A minibinder against an ester cyclase from Paenibacillus

The starting design was a 77-residue minibinder that rested its first and fourth helices against an ester cyclase from an unclassified Paenibacillus. All structures and outcomes described here were computed rather than measured, and real binding may differ.

Target sequence: MQKEPMIGPSGYLSIIHMMRSGFSDIQWTVKELVAEGDLIAAHFVMKGTQDGEFLGFPPTSKKIEVKAMNFYRISNGQIIEEYGQPDMLGLLQQIGAIPKA

Starting binder sequence: NNELVSDEEKLQIQFILKPAIKKLKVSEKTKKKLFKKLKKAKTKKEFYKVVEAIEKASKKPSLALKILISVVRQLLQ

Structure prediction before any mutation:
């Protein structure tokens, strides 16, 4: 019997929950999706408006459009592993939290 | 790592790390020491040492702090 991560109030943190708290209108658009066995690889674009605090930065009302690539491993209908490379540098630049290059 | 960080990258790193240091659950003396180290840093090696000092001081870093640190490491690559 495989161990599964806790699902519920005390278990599992994800970038998705943080994104929703800072960007209540956040939408994910899947650009590419590949599945093999228990692995899912997803390339998606996230769009939203910063209407809440995010990463300690106050709301700016600015819109974002950022790319992300995530790998998920699924077991018994649950995500047990998540690896991601979201463009957080680009996000911080788009909301004006740091100067643009 | 002895490579100088550009003025532009230095500004970006400081904008990320100053608020991160302010939110640490550590003494004001420790925050002041970290701010001084950040202000003095000029090379990639020195900025990596600032990041390491922040990580050591935080002990149990939040997800937000981990993300901000990863952005800084990306800038230093």
């Amino acid at each position: 019997m495989q161990k599964e991560p806790m699902i519920g109030p005390s278990g599992y943190l994800s970038i998705i929950h943080m994104m929703r708290s800072g960007f209540s209108d956040i939408q994910w658009t899947v650009k590419e999706l590949v599945a093999e066995g228990d692995l899912i690889a997803a390339h998606f674009v996230m769009k939203g408006t910063q209407d809440g605090e995010f990463l300690g930065f106050p709301p700016t009302s600015k819109k974002i459009e950022v790319k992300a690539m995530n790998f998920y491993r699924i077991s018994n209908g649950q995500i047990i592993e998540e690896y991601g490379q979201p463009d957080m540098l680009g996000l911080l630049q788009q909301i004006g939290a740091i100067p643009k290059a | 790592n002895n490579e100088l960080v550009s003025d532009e990258e230095k500004l970006q790193i400081q904008f990320i790390l100053k608020p991160a240091i302010k939110k640490l659950k550590v003494s004001e003396k420790t925050k002041k020491k970290l701010f001084k180290k950040l202000k003095k840093a000029k090379t990639k090696k020195e900025f990596y040492k600032v990041v390491e000092a922040i990580e050591k001081a935080s002990k149990k870093p939040s997800l937000a702090l981990k993300i901000l640190i990863s952005v800084v490491r990306q800038l230093l690559q």

On binder helix 1, Leu11, Gln12, Phe15 and Ile16 gathered around the target loop carrying Ile98 and Pro99, while binder Lys23 formed a salt bridge with target Glu53. Helix 4 laid Leu63, Ile67, Leu68, Val71, Gln74 and Leu75 across a mostly hydrophobic target surface made of Ser14, Met18, Leu55, Met88, Leu89 and Leu92. This binder was the first running best, and every design was built on the running best of the time.

Design 1 was Glu8→Asn + Leu68→Ala. Glu8 had grazed target Ala101, and Leu68 had rested on target Leu55. One would expect this variant to bind far more weakly than the running best. It could not be placed reliably on the target. Lost hydrophobic cover at position 68 may have mattered, though neither swap was tried alone.

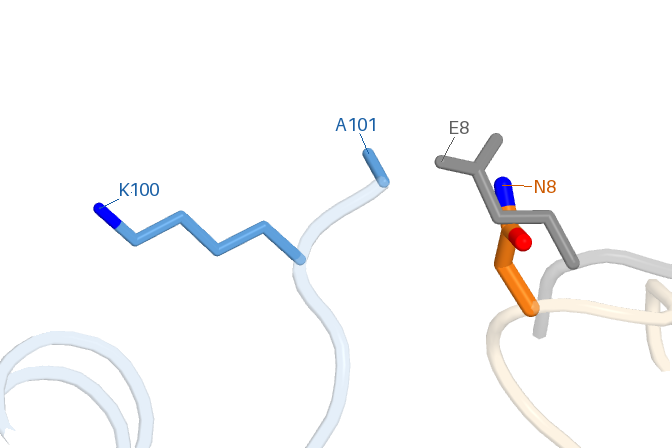
Glu8→Asn near target Lys100 and Ala101, with the old side chain gray, the new one orange and target residues blue. These views use one predicted model apiece and draw its polar contacts as dashes; the text goes by what most predictions agree on, which may be fewer bonds.

Design 2 was Glu8→Met, replacing the same glutamate beside target Ala101. Its affinity was estimated to be higher, and it became the running best. Met8 lay against target Pro99 and Ala101, and binder Lys23 gained a hydrogen bond to the backbone of target Gly56. An uncharged side chain probably suited this nonpolar part of the loop better than an acid.

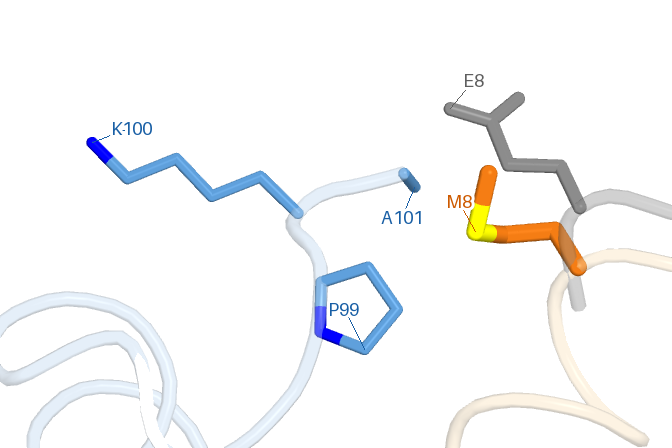
Glu8→Met beside target Pro99, Lys100 and Ala101.

Design 3 was Ser70→Tyr + Arg73→Met. Ser70 had only brushed target Gln85, and Arg73 had no lasting partner on the target. The pair lowered predicted affinity sharply. No dependable complex emerged; the tyrosine may have been too bulky, but its effect could not be separated from the loss of arginine.

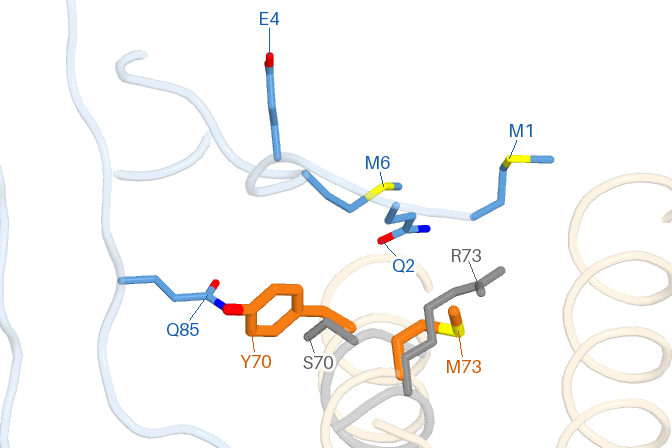
Ser70→Tyr + Arg73→Met with target Met1, Gln2, Glu4, Met6 and Gln85.

Design 4 was Gln74→Leu, at a residue that had leaned on target Leu89. There was reason to expect much weaker binding. The binder's position became uncertain, so contacts offered no explanation. The polar amide may have suited a partly exposed spot despite its hydrophobic neighbor.

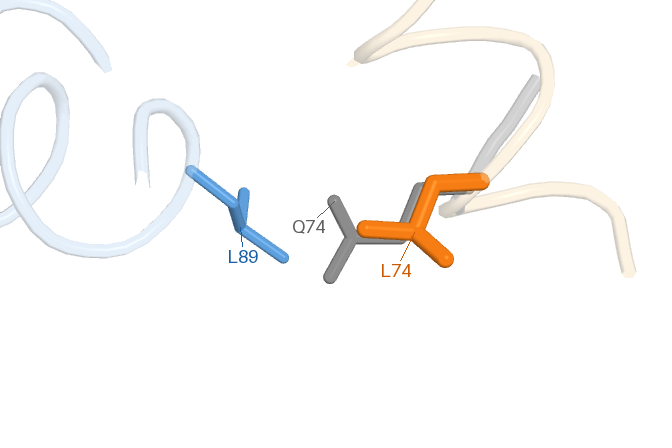
Gln74→Leu near target Leu89, overlaid on the earlier design's pose.

Design 5 was Leu75→Phe, changing another contact with target Leu89. Binding was predicted to be severely impaired. No clear binding arrangement was found, perhaps because a rigid ring could not fit where the branched leucine had.

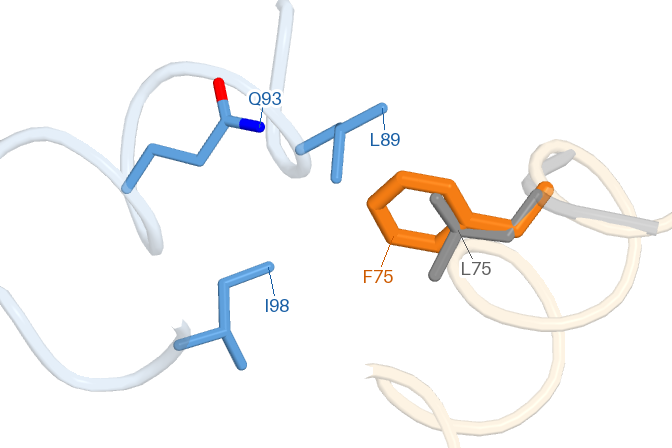
Leu75→Phe with target Leu89, Gln93 and Ile98, overlaid on the earlier design's pose.

Design 6 was Met8→Ala, trimming the side chain that had reached target Pro99 and Ala101. One would expect this variant to bind more tightly than the running best, which it replaced. Ala8 made no consistent contact with the target, so contacts did not explain the gain. In hindsight, methionine may have helped more by displacing glutamate than by touching the loop.

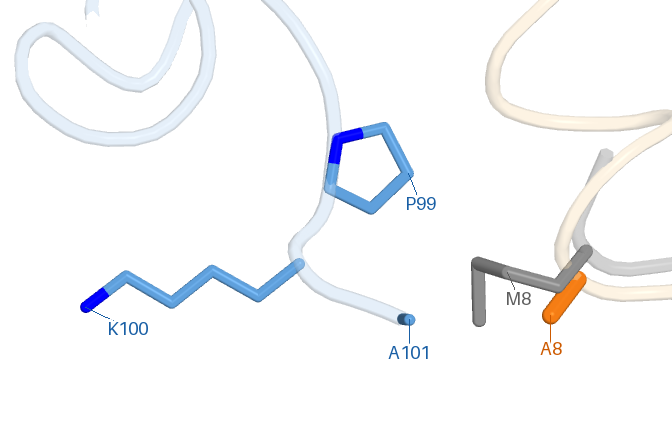
Met8→Ala beside target Pro99, Lys100 and Ala101.

Design 7 was Leu63→Ala + Leu75→Lys. Leu63 had nestled against target Ser14, Ile15 and Met18, and Leu75 against target Leu89. Affinity was estimated to be far below that of the running best, and the binder had no settled position. Shrinking one hydrophobic contact or putting a charge in the other could each have loosened helix 4.

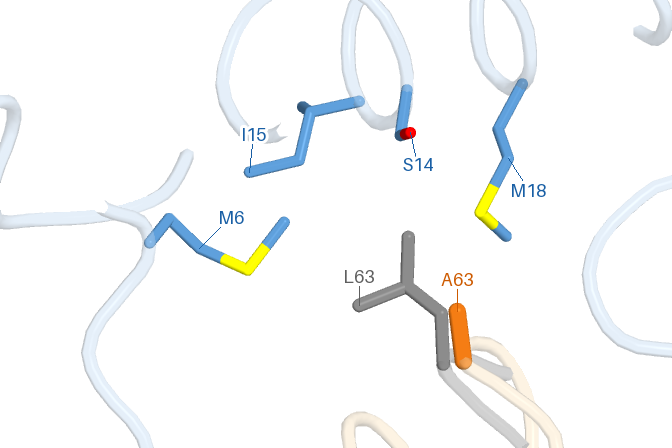
Leu63→Ala with target Met6, Ser14, Ile15 and Met18, overlaid on the earlier design's pose.

Design 8 was Gln12→Val + Leu63→Pro. Gln12 had touched target Pro99 and hydrogen-bonded to its backbone, while Leu63 had covered target Ser14, Ile15 and Met18. These swaps cut computed affinity steeply and left no trustworthy complex. Valine's side chain cannot form that hydrogen bond, and proline can distort a helix, so either might have been responsible.

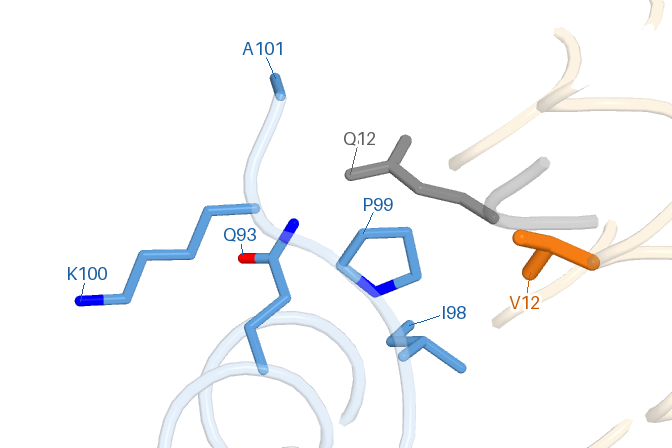
Gln12→Val with target Gln93 and the loop from Ile98 to Ala101.

Design 9 was Leu11→Tyr, where leucine had sat against target Pro99. There was reason to expect that this made binding far weaker. Tyr11 still met Pro99, but binder Phe15 shifted from target Ile98 to Ala97. Binder Ile16 also lost target Leu92, and binder Ala64 lost target Leu55. The larger ring seemed to have nudged both helices out of their fit.

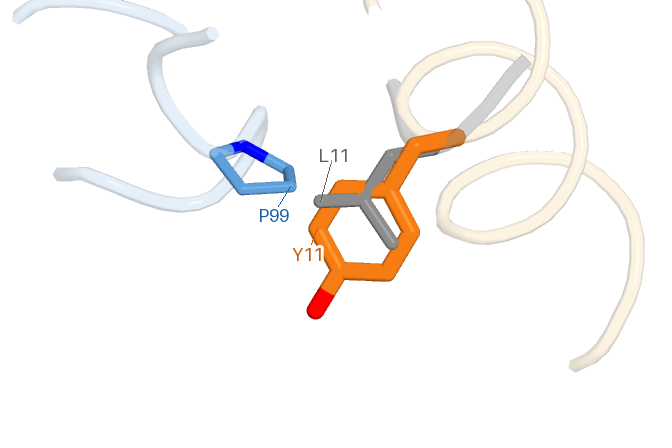
Leu11→Tyr next to target Pro99.

Design 10 was Ser70→Asn + Leu75→Met. Ser70 had skimmed target Gln85, and Leu75 had pressed on target Leu89. Modelled binding was greatly impaired, with no reliable placement to inspect. Like the earlier swaps at position 75, this was consistent with a preference for leucine's shape, although Asn70 could also have been the cause.

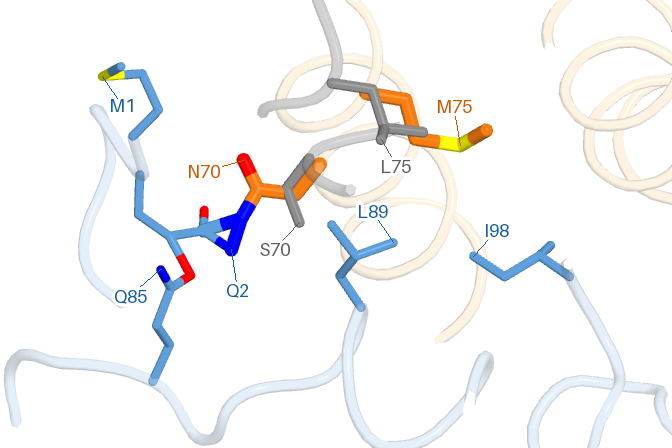
Ser70→Asn + Leu75→Met with target Met1, Gln2, Gln85, Leu89 and Ile98.

Design 11 was Phe15→Tyr + Leu63→Val. Phe15 had spanned target Ile98 and Pro99, and Leu63 had met target Ser14, Ile15 and Met18. One would expect this variant to bind much more weakly than the running best. Tyr15 kept only Ile98, and Val63 only Ser14. Binder Ile16, Ala64 and Ile67 lost target Leu92, Leu55 and Met18, respectively. Thinner hydrophobic packing was the likely cost, with each swap's share unknown.

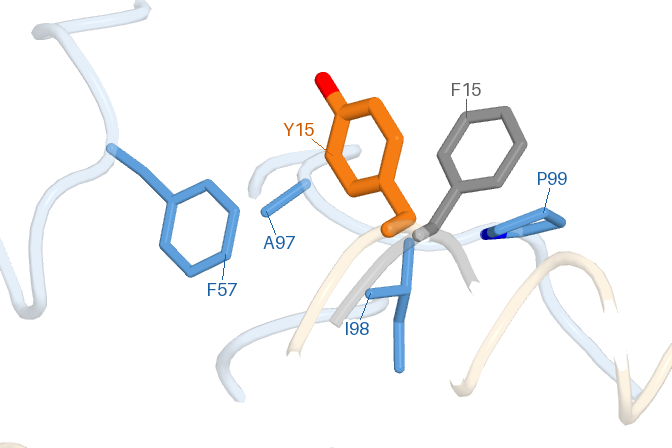
Phe15→Tyr with target Phe57, Ala97, Ile98 and Pro99.

Design 12 was Ala8→Val + Phe15→Lys. Ala8 had lacked a regular target partner, while Phe15 had covered target Ile98 and Pro99. Affinity was estimated to be higher than that of the running best, and both swaps were carried forward. Val8 reached target Ala101, and Lys15 lay along target Ile98. Lysine's hydrocarbon stem may have preserved packing while its charge faced water, but neither swap could be credited alone.

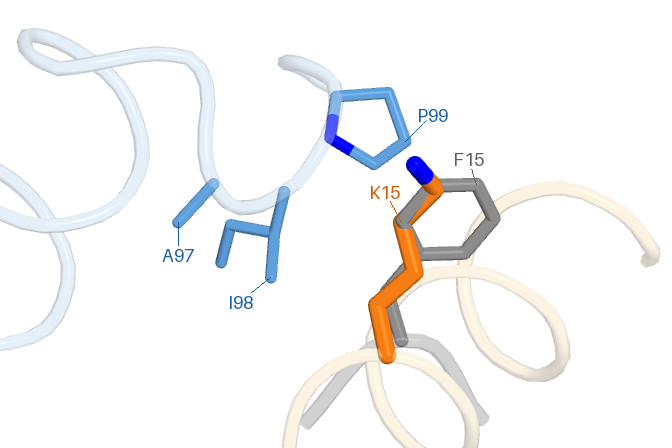
Phe15→Lys with target Ala97, Ile98 and Pro99.

Design 13 was Lys15→Val + Lys23→Asn. Lys15 had touched target Ile98, and Lys23 had formed the salt bridge with target Glu53. The pair lowered predicted affinity greatly. Val15 retained Ile98, but Asn23 no longer engaged the target. Binder Ile16 lost target Leu92, while binder Ser70 gained a hydrogen bond to target Gln85. The broken salt bridge was a plausible cause, though it was not isolated.

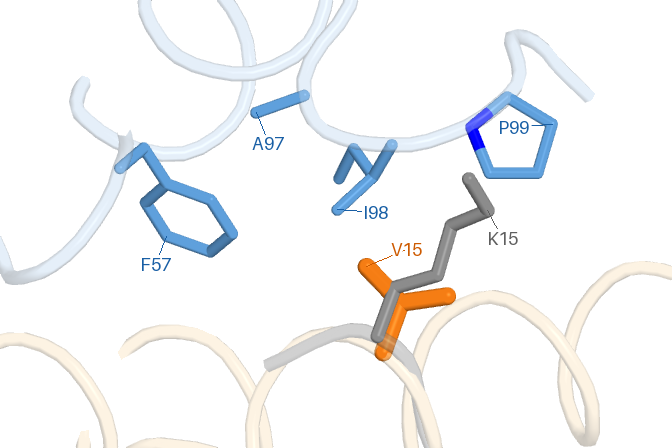
Lys15→Val with target Phe57, Ala97, Ile98 and Pro99.

Design 14 was Ile16→Phe + Ala64→Val. Ile16 had fitted against target Leu92 and Ile98, and Ala64 against target Leu55. There was reason to expect far weaker binding. The complex was poorly defined; both swaps added bulk at existing contacts, so crowding seemed likely.

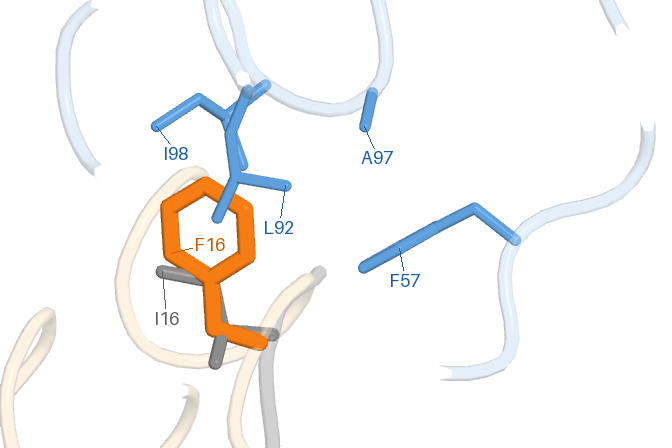
Ile16→Phe with target Phe57, Leu92, Ala97 and Ile98, overlaid on the earlier design's pose.

Design 15 was Gln12→Asn + Ile67→Val. Gln12 had contacted target Ile98 and Pro99, hydrogen-bonding to the latter's backbone, and Ile67 had bridged target Met18, Leu55 and Met88. Binding was computed to be heavily impaired, and no convincing placement remained. Each swap kept the chemistry but removed a carbon, suggesting that reach mattered at one or both sites.

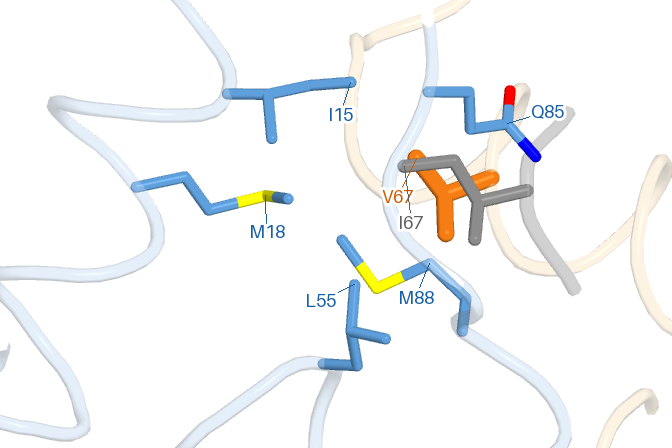
Ile67→Val with target Ile15, Met18, Leu55, Gln85 and Met88.

Design 16 was Leu68→Arg, where leucine had rested on target Leu55. One would expect this variant to bind far less tightly than the running best. Where it sat was unclear. A long, charged side chain probably suited this hydrophobic patch poorly, in keeping with the earlier design that had reduced the leucine to alanine.

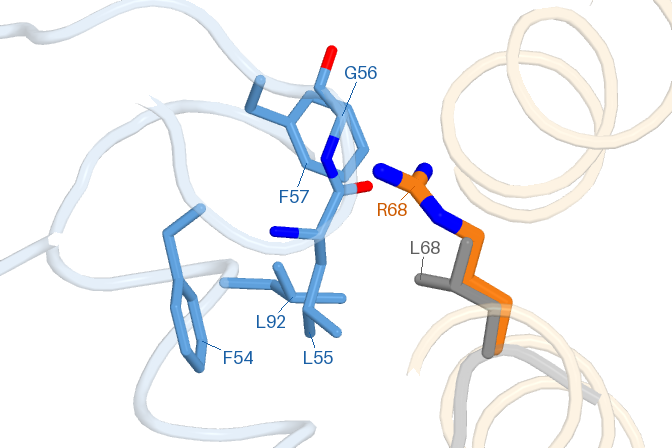
Leu68→Arg with target Phe54, Leu55, Gly56, Phe57 and Leu92, overlaid on the earlier design's pose.

The overall best was design 12, which differed from the start by Glu8→Val + Phe15→Lys. It was predicted to bind far better than the starting design, and its interface was modelled with confidence.

Final binder sequence: NNELVSDVEKLQIQKILKPAIKKLKVSEKTKKKLFKKLKKAKTKKEFYKVVEAIEKASKKPSLALKILISVVRQLLQ

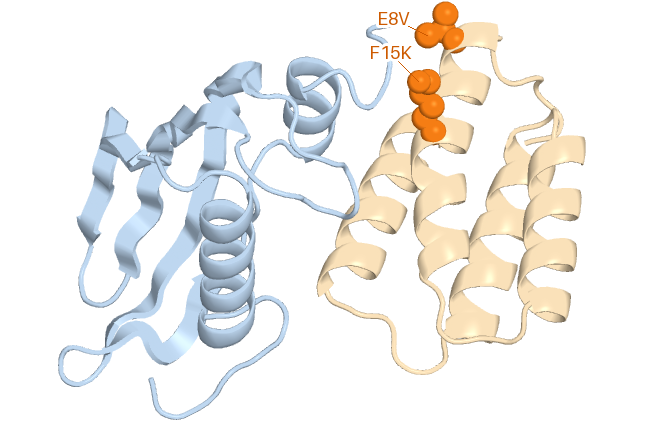
The final complex, with the target pale blue, the binder pale orange, and Glu8→Val + Phe15→Lys shown as orange spheres.

On helix 4, the predictions favored closely fitted aliphatic side chains: Leu63 against target Ser14, Ile15 and Met18; Ala64 and Leu68 against target Leu55; Ile67 among target Met18, Leu55 and Met88; and Leu75 against target Leu89, where glutamine was preferred to leucine at binder position 74. Binder Val71, against target Met88, Leu89 and Leu92, and binder Pro19, against target Phe57, were never varied.

On helix 1, they favored a small nonpolar residue at position 8, Leu11 against target Pro99, and Ile16 against target Leu92 and Ile98, and they accepted Lys15 alongside Val8. The favored designs also kept Gln12 bonded to the backbone of target Pro99 and Lys23 paired with target Glu53. The predictions argued against adding aromatic bulk at snug contacts, shortening the side chains that carried the interface, and placing charge on the hydrophobic face of helix 4, although much of that evidence came from paired swaps.